Mutating a nanobody against a bacterial pyrimidine/purine nucleoside phosphorylase

The target, pyrimidine/purine nucleoside phosphorylase: MDFTNATIIKKANVYFDGKVSSRTVVLPSGERKTLGFMMPGEYVFGTDAPELMELLAGQAEVRLKEEDPPKTYREGDTFSVPGKSSYSIRAITCLDYCCSYL

The starting nanobody, numbered sequentially like the target: QVQLVESGGGLVQPGGSLRLSCVDSRSVSNINSRNWYRQAPGKERELVAALFSSGYARYADSVKGRFTISRDNAKNTVYLQMRDLKPEDTAVYYCNLDIVNLYGSNPWGQGTQVTVSS

In silico complex, binder last:
């Protein structure tokens, strides 16, 4: 599902030596999302607001808590992360994703 | 160019404690996370602890409850307090910053050796 009439913030968000990048999109409702890409690798991200991650392409293993067994996600899957928390993600392939900030 | 300098490593007996320090020479802003990694001989480098801008800390399962990451912004220093050290904690410890929009390589320290041996 495409976004229409959105504001696109031109400068990218870049993390981990350029292996993860995204663009911020603000919908007419004021809802903020990032459209991002990850190279294969392992990453940890912190959260301020709660997040909903949607995998648009690729395959990853995710742990919300480090002690959890990893859970595999693929195209079409989503996972939620509480605010003021973190997650680890192993991009098995390149990942295409949409992150919603709730 | 950002330079990170680790200190505080050494030889310690099992059950002992060490506090690692990492000083950032440039007082960098816009940091996603401040991290400690370690690499034991023959093993891949692994994340030990991460401190995020929110104040939330994440730890490797093997060190949770024994290690604490913290920072002193006035001194541009991040710490790793290690308690109840075990032989399997023996490694070179590296500090690292993930800097948002650096458009270059994130800085790594040169490492400090921690050896836990009876």
């Amino acid at each position: 599902m495409d976004f229409t009439n959105a504001t696109i913030i031109k400068k990218a968000n870049v993390y981990f030596d350029g292996k993860v990048s995204s663009r911020t999109v603000v919908l007419p409702s004021g809802e903020r999302k990032t459209l991002g890409f990850m190279m294969p690798g392992e990453y940890v991200f912190g959260t301020d607001a709660p997040e909903l991650m949607e995998l648009l392409a690729g395959q990853a293993e995710v742990r919300l808590k480090e002690e959890d067994p990893p859970k595999t996600y693929r195209e079409g899957d989503t996972f939620s992360v509480p605010g003021k928390s973190s997650y680890s993600i192993r991009a098995i392939t390149c990942l295409d994703y949409c992150c919603s900030y709730l | 160019q950002v330079q990170l300098v680790e200190s505080g490593g050494g030889l310690v007996q099992p059950g002992g404690s060490l506090r690692l320090s990492c000083v950032d020479s440039r007082s960098v802003s816009n940091i996603n996370s401040r991290n400690w990694y370690r690499q034991a001989p023959g093993k891949e480098r692994e994340l030990v602890a991460a401190l995020f801008s929110s104040g939330y800390a994440r730890y490797a399962d093997s060190v949770k409850g024994r290690f604490t990451i913290s920072r002193d912004n006035a001194k541009n220093t991040v710490y790793l307090q290690m308690r109840d050290l075990k032989p399997e904690d023996t490694a070179v410890y590296y500090c690292n910053l993930d800097i948002v929009n650096l458009y270059g390589s994130n800085p790594w320290g040169q490492g400090t050796q921690v050896t836990v041996s009876s």

Every structure and binding effect here is computed, not measured.

Problem: Is R58S, in the nanobody's CDR2, likely to strengthen binding?

Solution: No, it probably weakens it. The arginine forms a salt bridge with target E66 and hydrogen bonds to target S86, S88 and the backbone of R63, L64 and S86. Serine appears too short to replace this network, so the starting design remains the parent sequence.

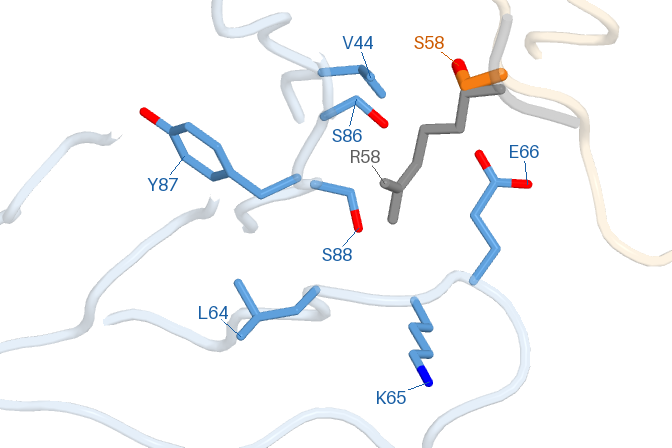
R58S near target E66, S86 and S88, with the old side chain gray, the new one orange and target residues blue. Here and below, any dashes link polar atoms that lie close in one sampled model; a bond that most other predictions lack is treated as absent in the text.

Problem: Which direction does the predicted affinity move with S54N, in CDR2?

Solution: Upward. Serine only grazes the target, whereas the longer asparagine hydrogen bonds to the backbone of target T47 and S85 and rests against K84. Binder N32 also gains bonds to the target backbone at V44 and G46. These gains seem to outweigh losing binder R58's salt bridge, and S54N enters the parent sequence.

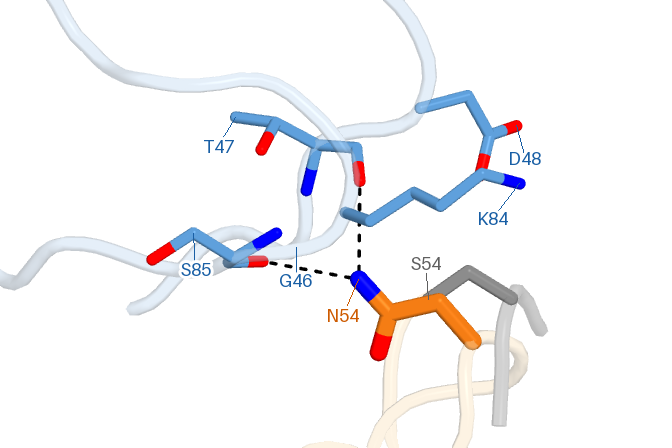
S54N beside target T47, K84 and S85.

Problem: In what direction, if any, would F52W, in CDR2, move predicted binding?

Solution: Sharply downward. Phenylalanine lies against target V44, F45, G46 and S86, but with tryptophan no reliable complex emerges. The larger ring may fit poorly among this parent's other side chains, though there are no new contacts to confirm that.

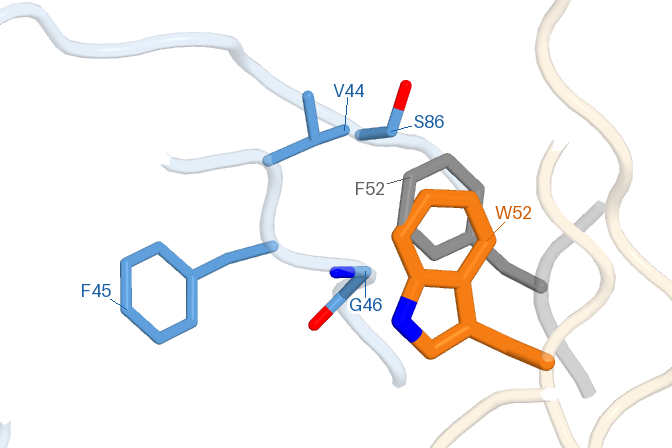
F52W with target V44, F45, G46 and S86.

Problem: How is the computed favourability of binding affected by R58Y?

Solution: It goes down a long way. Tyrosine packs against target V44 and E66 but makes none of arginine's hydrogen bonds. Bulk is apparently no substitute for a flexible side chain with several hydrogen bond donors.

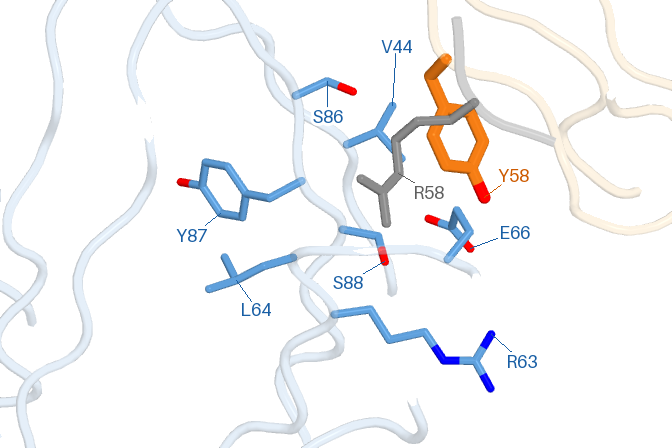
R58Y among target V44, E66, S86 and S88.

Problem: Is N32L, in CDR1, likely to strengthen binding?

Solution: No, it probably weakens it greatly. Asparagine touches target Y15 and F45 and bonds to the backbone of V44 and G46. Leucine, similar in size but nonpolar, only brushes Y15. This suggests the position needs a polar group that reaches the target backbone.

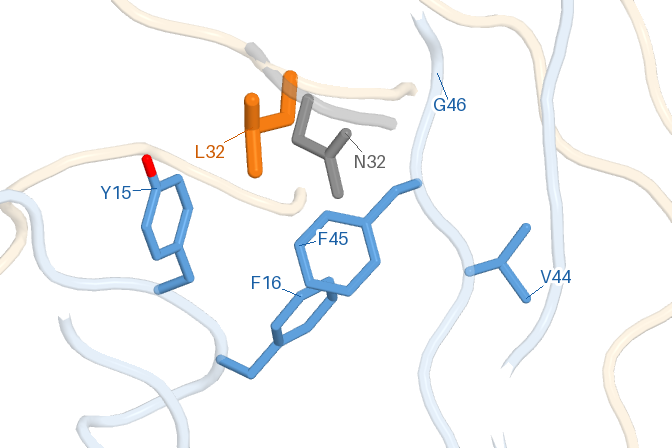
N32L near target Y15, V44, F45 and G46.

Problem: Which direction does the predicted affinity move with D98Y, in CDR3?

Solution: Downward. Both residues contact target F16, but only aspartate hydrogen bonds to its backbone. Binder N32 also loses contacts with target Y15, F45 and G46, so the ring may disturb its surroundings.

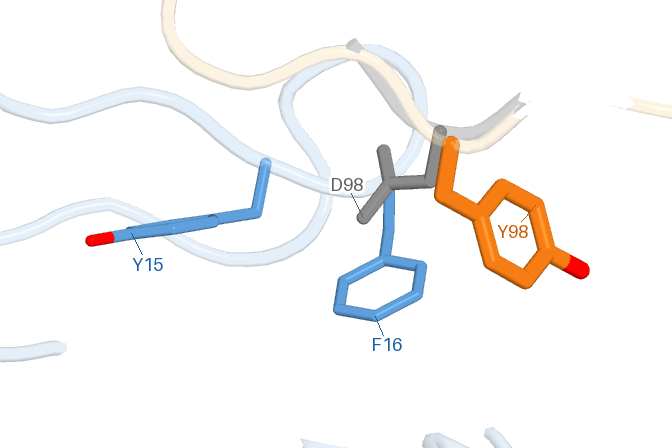
D98Y next to target Y15 and F16.

Problem: In what direction, if any, would R58S move predicted binding now that the parent carries N54?

Solution: Steeply downward. Arginine's hydrogen bonds and packing give way to a bond from the serine's backbone to target E66. This parent has no R58 salt bridge to lose, so arginine's value probably extends beyond charge pairing.

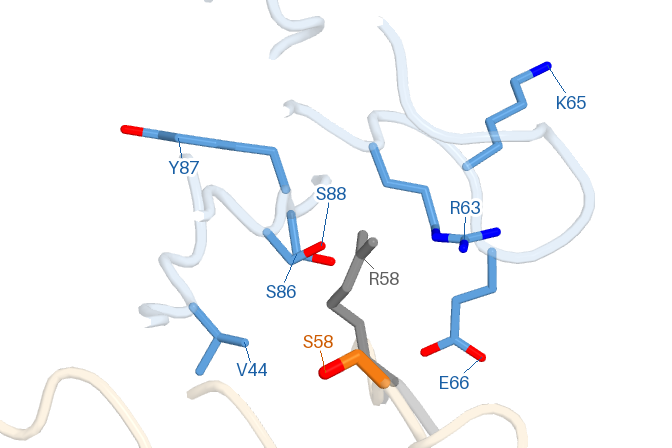
R58S with target R63, E66, S86 and S88.

Problem: How is the computed favourability of binding affected by N54P/N101S, in CDR2 and CDR3?

Solution: It falls heavily, and no dependable pose is found. In the parent, N54 bonds to the backbone of target T47 and S85, and N101 to that of target V14. Proline cannot donate hydrogen bonds and serine has less reach, so either could be responsible.

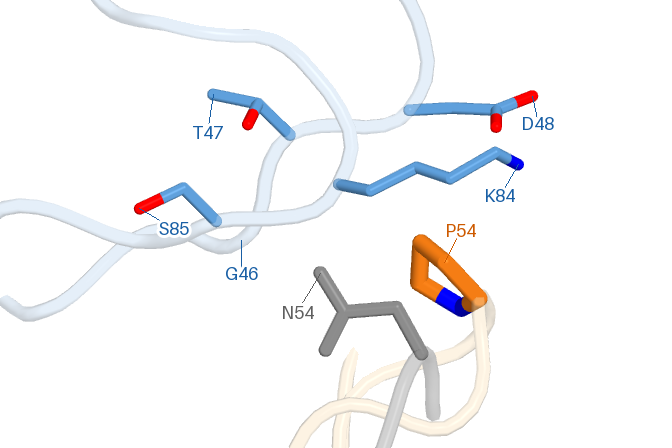
N54P near target T47, K84 and S85.

Problem: Is R58P/N106L, in CDR2 and CDR3, likely to strengthen binding?

Solution: No, it probably weakens it severely, leaving the complex unresolved. Proline cannot supply arginine's network, and leucine lacks the amide with which N106 bonds to target D17. The result fits the other replacements of R58, but the effect of N106L cannot be separated out.

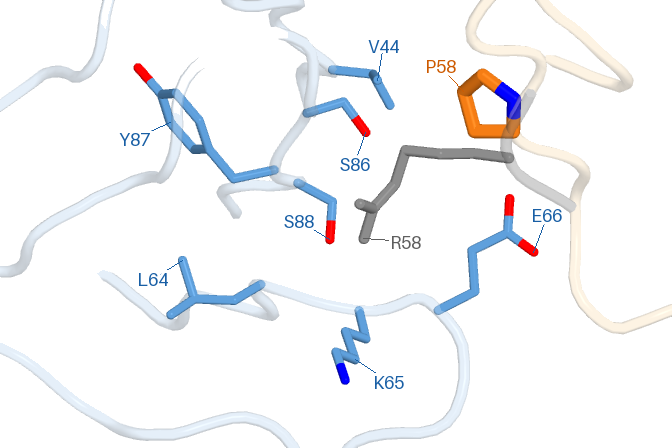
R58P beside target E66, S86 and S88.

Problem: Which direction does the predicted affinity move with Y59I, in CDR2?

Solution: Nowhere; it stays about level. Tyrosine bonds to target E66 through its own backbone, so its ring may matter little. Isoleucine hardly touches E66, while binder R58 regains its salt bridge there and binder D61 loses one with target R63. The parent keeps Y59.

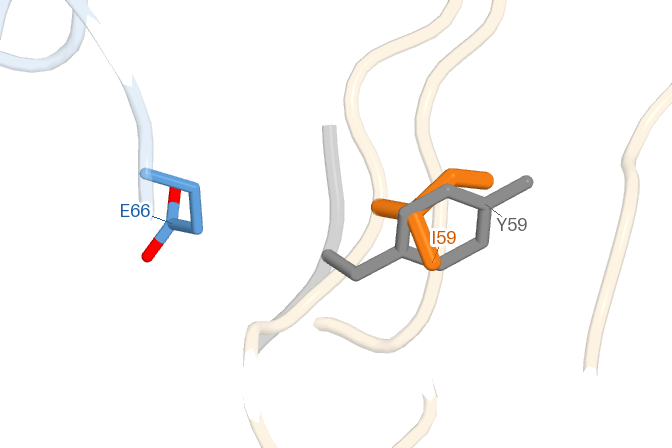
Y59I next to target E66.

Problem: In what direction, if any, would G104H, in CDR3, move predicted binding?

Solution: Downward. Both residues make only marginal contact with target D17, so the contacts do not explain the drop. Glycine may allow a loop shape that histidine disfavours.

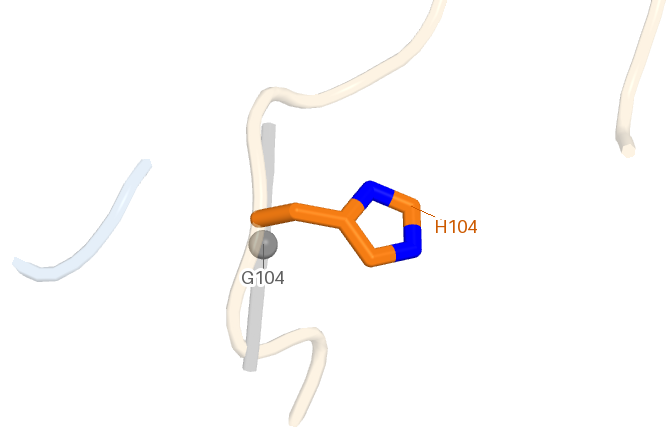
G104H, with no target residue close enough to be drawn.

Problem: How is the computed favourability of binding affected by N32K/Y103I, in CDR1 and CDR3?

Solution: It drops steeply, with no trustworthy pose. Lysine puts a charge where N32 meets target Y15, F45 and the nearby backbone. Isoleucine removes a tyrosine that lies against target K11 and V14 and bonds to the backbone of A12. Either mutation, or both, could be the cause.

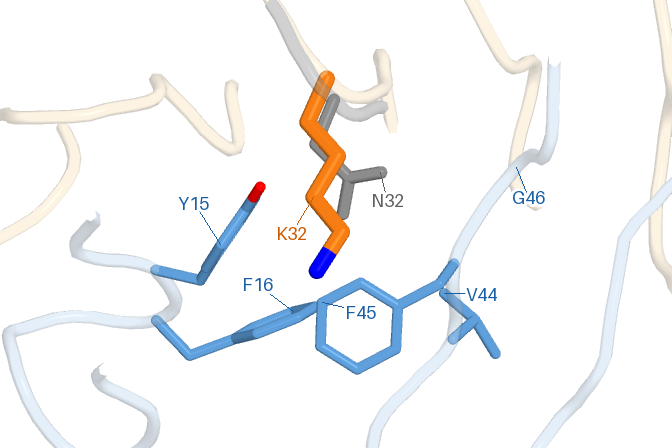
N32K laid onto the parent's pose, near target Y15, F45 and G46.

Problem: Is V100G, in CDR3, likely to strengthen binding?

Solution: No, it probably weakens it a great deal, and the binder cannot be placed reliably. Valine rests on target Y15. Glycine removes that nonpolar side chain and may also loosen the loop that presents binder N101.

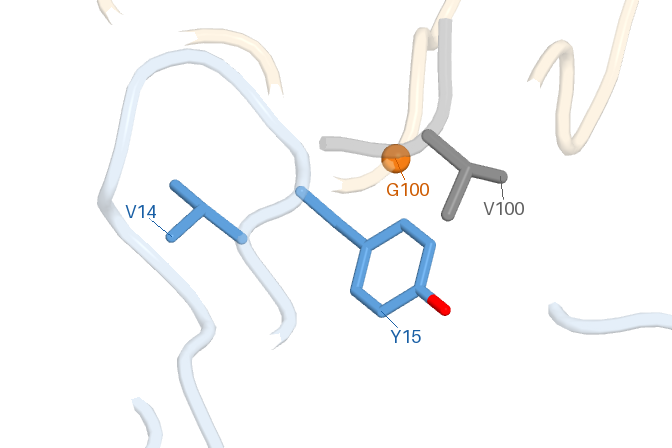
V100G beside target V14 and Y15.

Problem: Which direction does the predicted affinity move with F52I?

Solution: Upward. Isoleucine keeps the packing on target V44 and F45 but gives up G46 and S86. Binder A50 and R58 now reach target V44, and binder Y56 bonds to the backbone of target K84, although binder N32 and N54 each lose a hydrogen bond. The gain may come from this repacking, and the parent sequence becomes S54N/F52I.

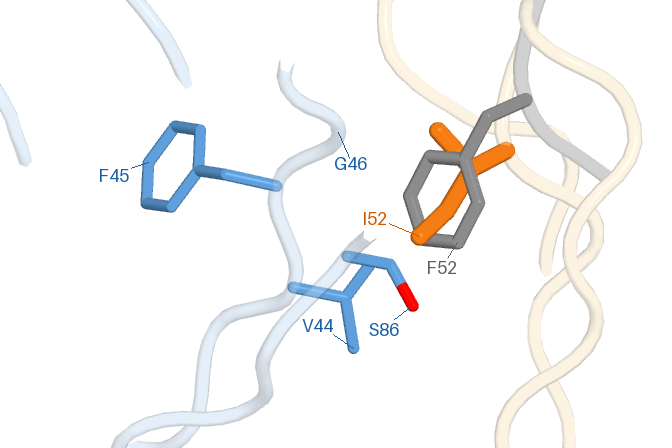
F52I with target V44, F45, G46 and S86.

Problem: In what direction, if any, would A50S, in CDR2, move predicted binding?

Solution: Downward. Both side chains sit against target V44, so the contacts show no clear cause. Placing a hydroxyl against a nonpolar valine plausibly costs it water without providing a new partner.

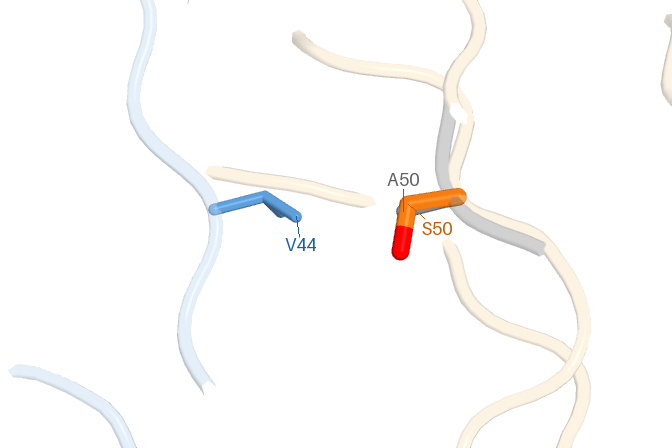
A50S against target V44.

Problem: How is the computed favourability of binding affected by D98K?

Solution: It goes down substantially. Aspartate contacts target Y15 and F16 and bonds to the F16 backbone, while lysine keeps only the packing on F16. Like tyrosine earlier, it seems a poor replacement for a short hydrogen bond acceptor.

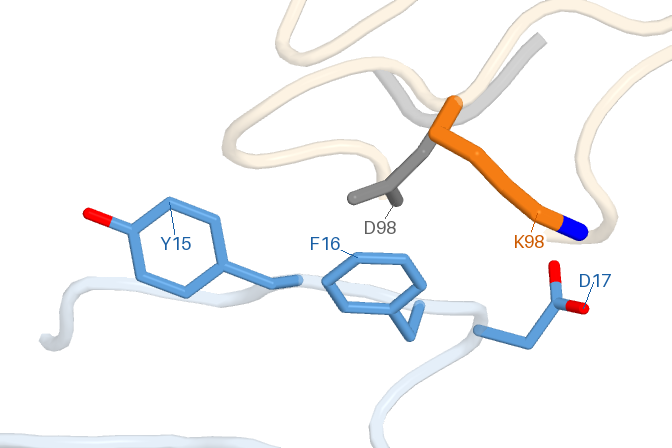
D98K near target Y15, F16 and D17.

Problem: Is N32Y/I52W, in CDR1 and CDR2, likely to strengthen binding?

Solution: Yes, likely, and both mutations are kept. Asparagine touched target Y15 and bonded to the V44 backbone; tyrosine covers Y15, F16 and F45 and bonds to the G46 backbone. Tryptophan extends isoleucine's packing on target V44 and F45 to G46 and S86. Binder N54 now bonds to target T47 and D48 instead of S85. Tryptophan fared badly when position 32 held asparagine, so its fit probably depends on Y32, but tyrosine is never tested alone.

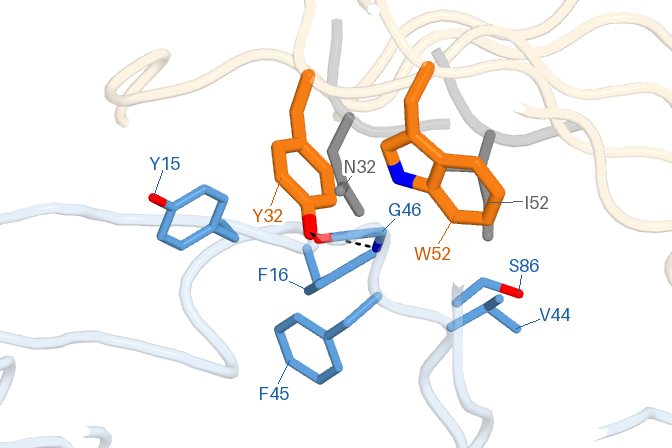
N32Y/I52W with target Y15, F16, V44, F45, G46 and S86.

The best design carries N32Y/F52W/S54N relative to the start. It is predicted to bind far better, and its modelled interface is a confident one.

Its sequence: QVQLVESGGGLVQPGGSLRLSCVDSRSVSNIYSRNWYRQAPGKERELVAALWSNGYARYADSVKGRFTISRDNAKNTVYLQMRDLKPEDTAVYYCNLDIVNLYGSNPWGQGTQVTVSS

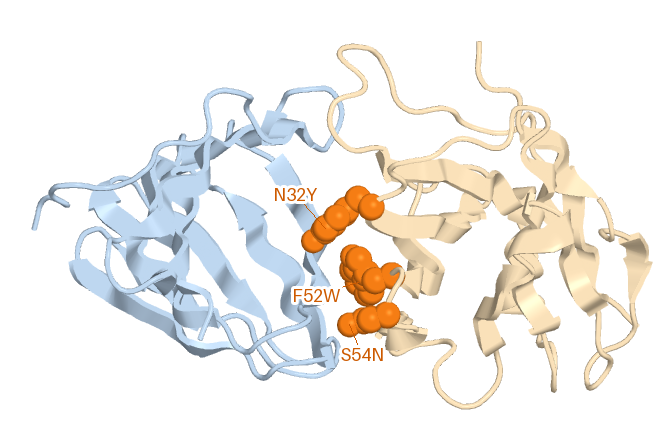
The final complex, with the target pale blue, the binder pale orange and the side chains that differ from the start as orange spheres.

The predictions favour a binder that covers the target's nonpolar Y15, F16, V44 and F45 while hydrogen bonding to exposed backbone nearby. Binder position 32 does well with a side chain that both packs and hydrogen bonds, and position 52 with a hydrophobic one suited to it: isoleucine alongside N32, or tryptophan alongside Y32. In CDR2, they favour asparagine at 54, facing target T47 and D48, and arginine at 58, reaching target R63, L64, E66 and S86. In CDR3, they favour valine at 100 against target Y15 and aspartate at 98 beside target F16, although D98's hydrogen bond is absent from the final model. Binder N101, Y103 and N106 also contact the target, around V14 and D17, but none is tested alone.

The predictions argue against replacing binder R58, V100 or G104, and against leucine at 32, serine at 50, tyrosine or lysine at 98, and tryptophan at 52 while 32 remains asparagine.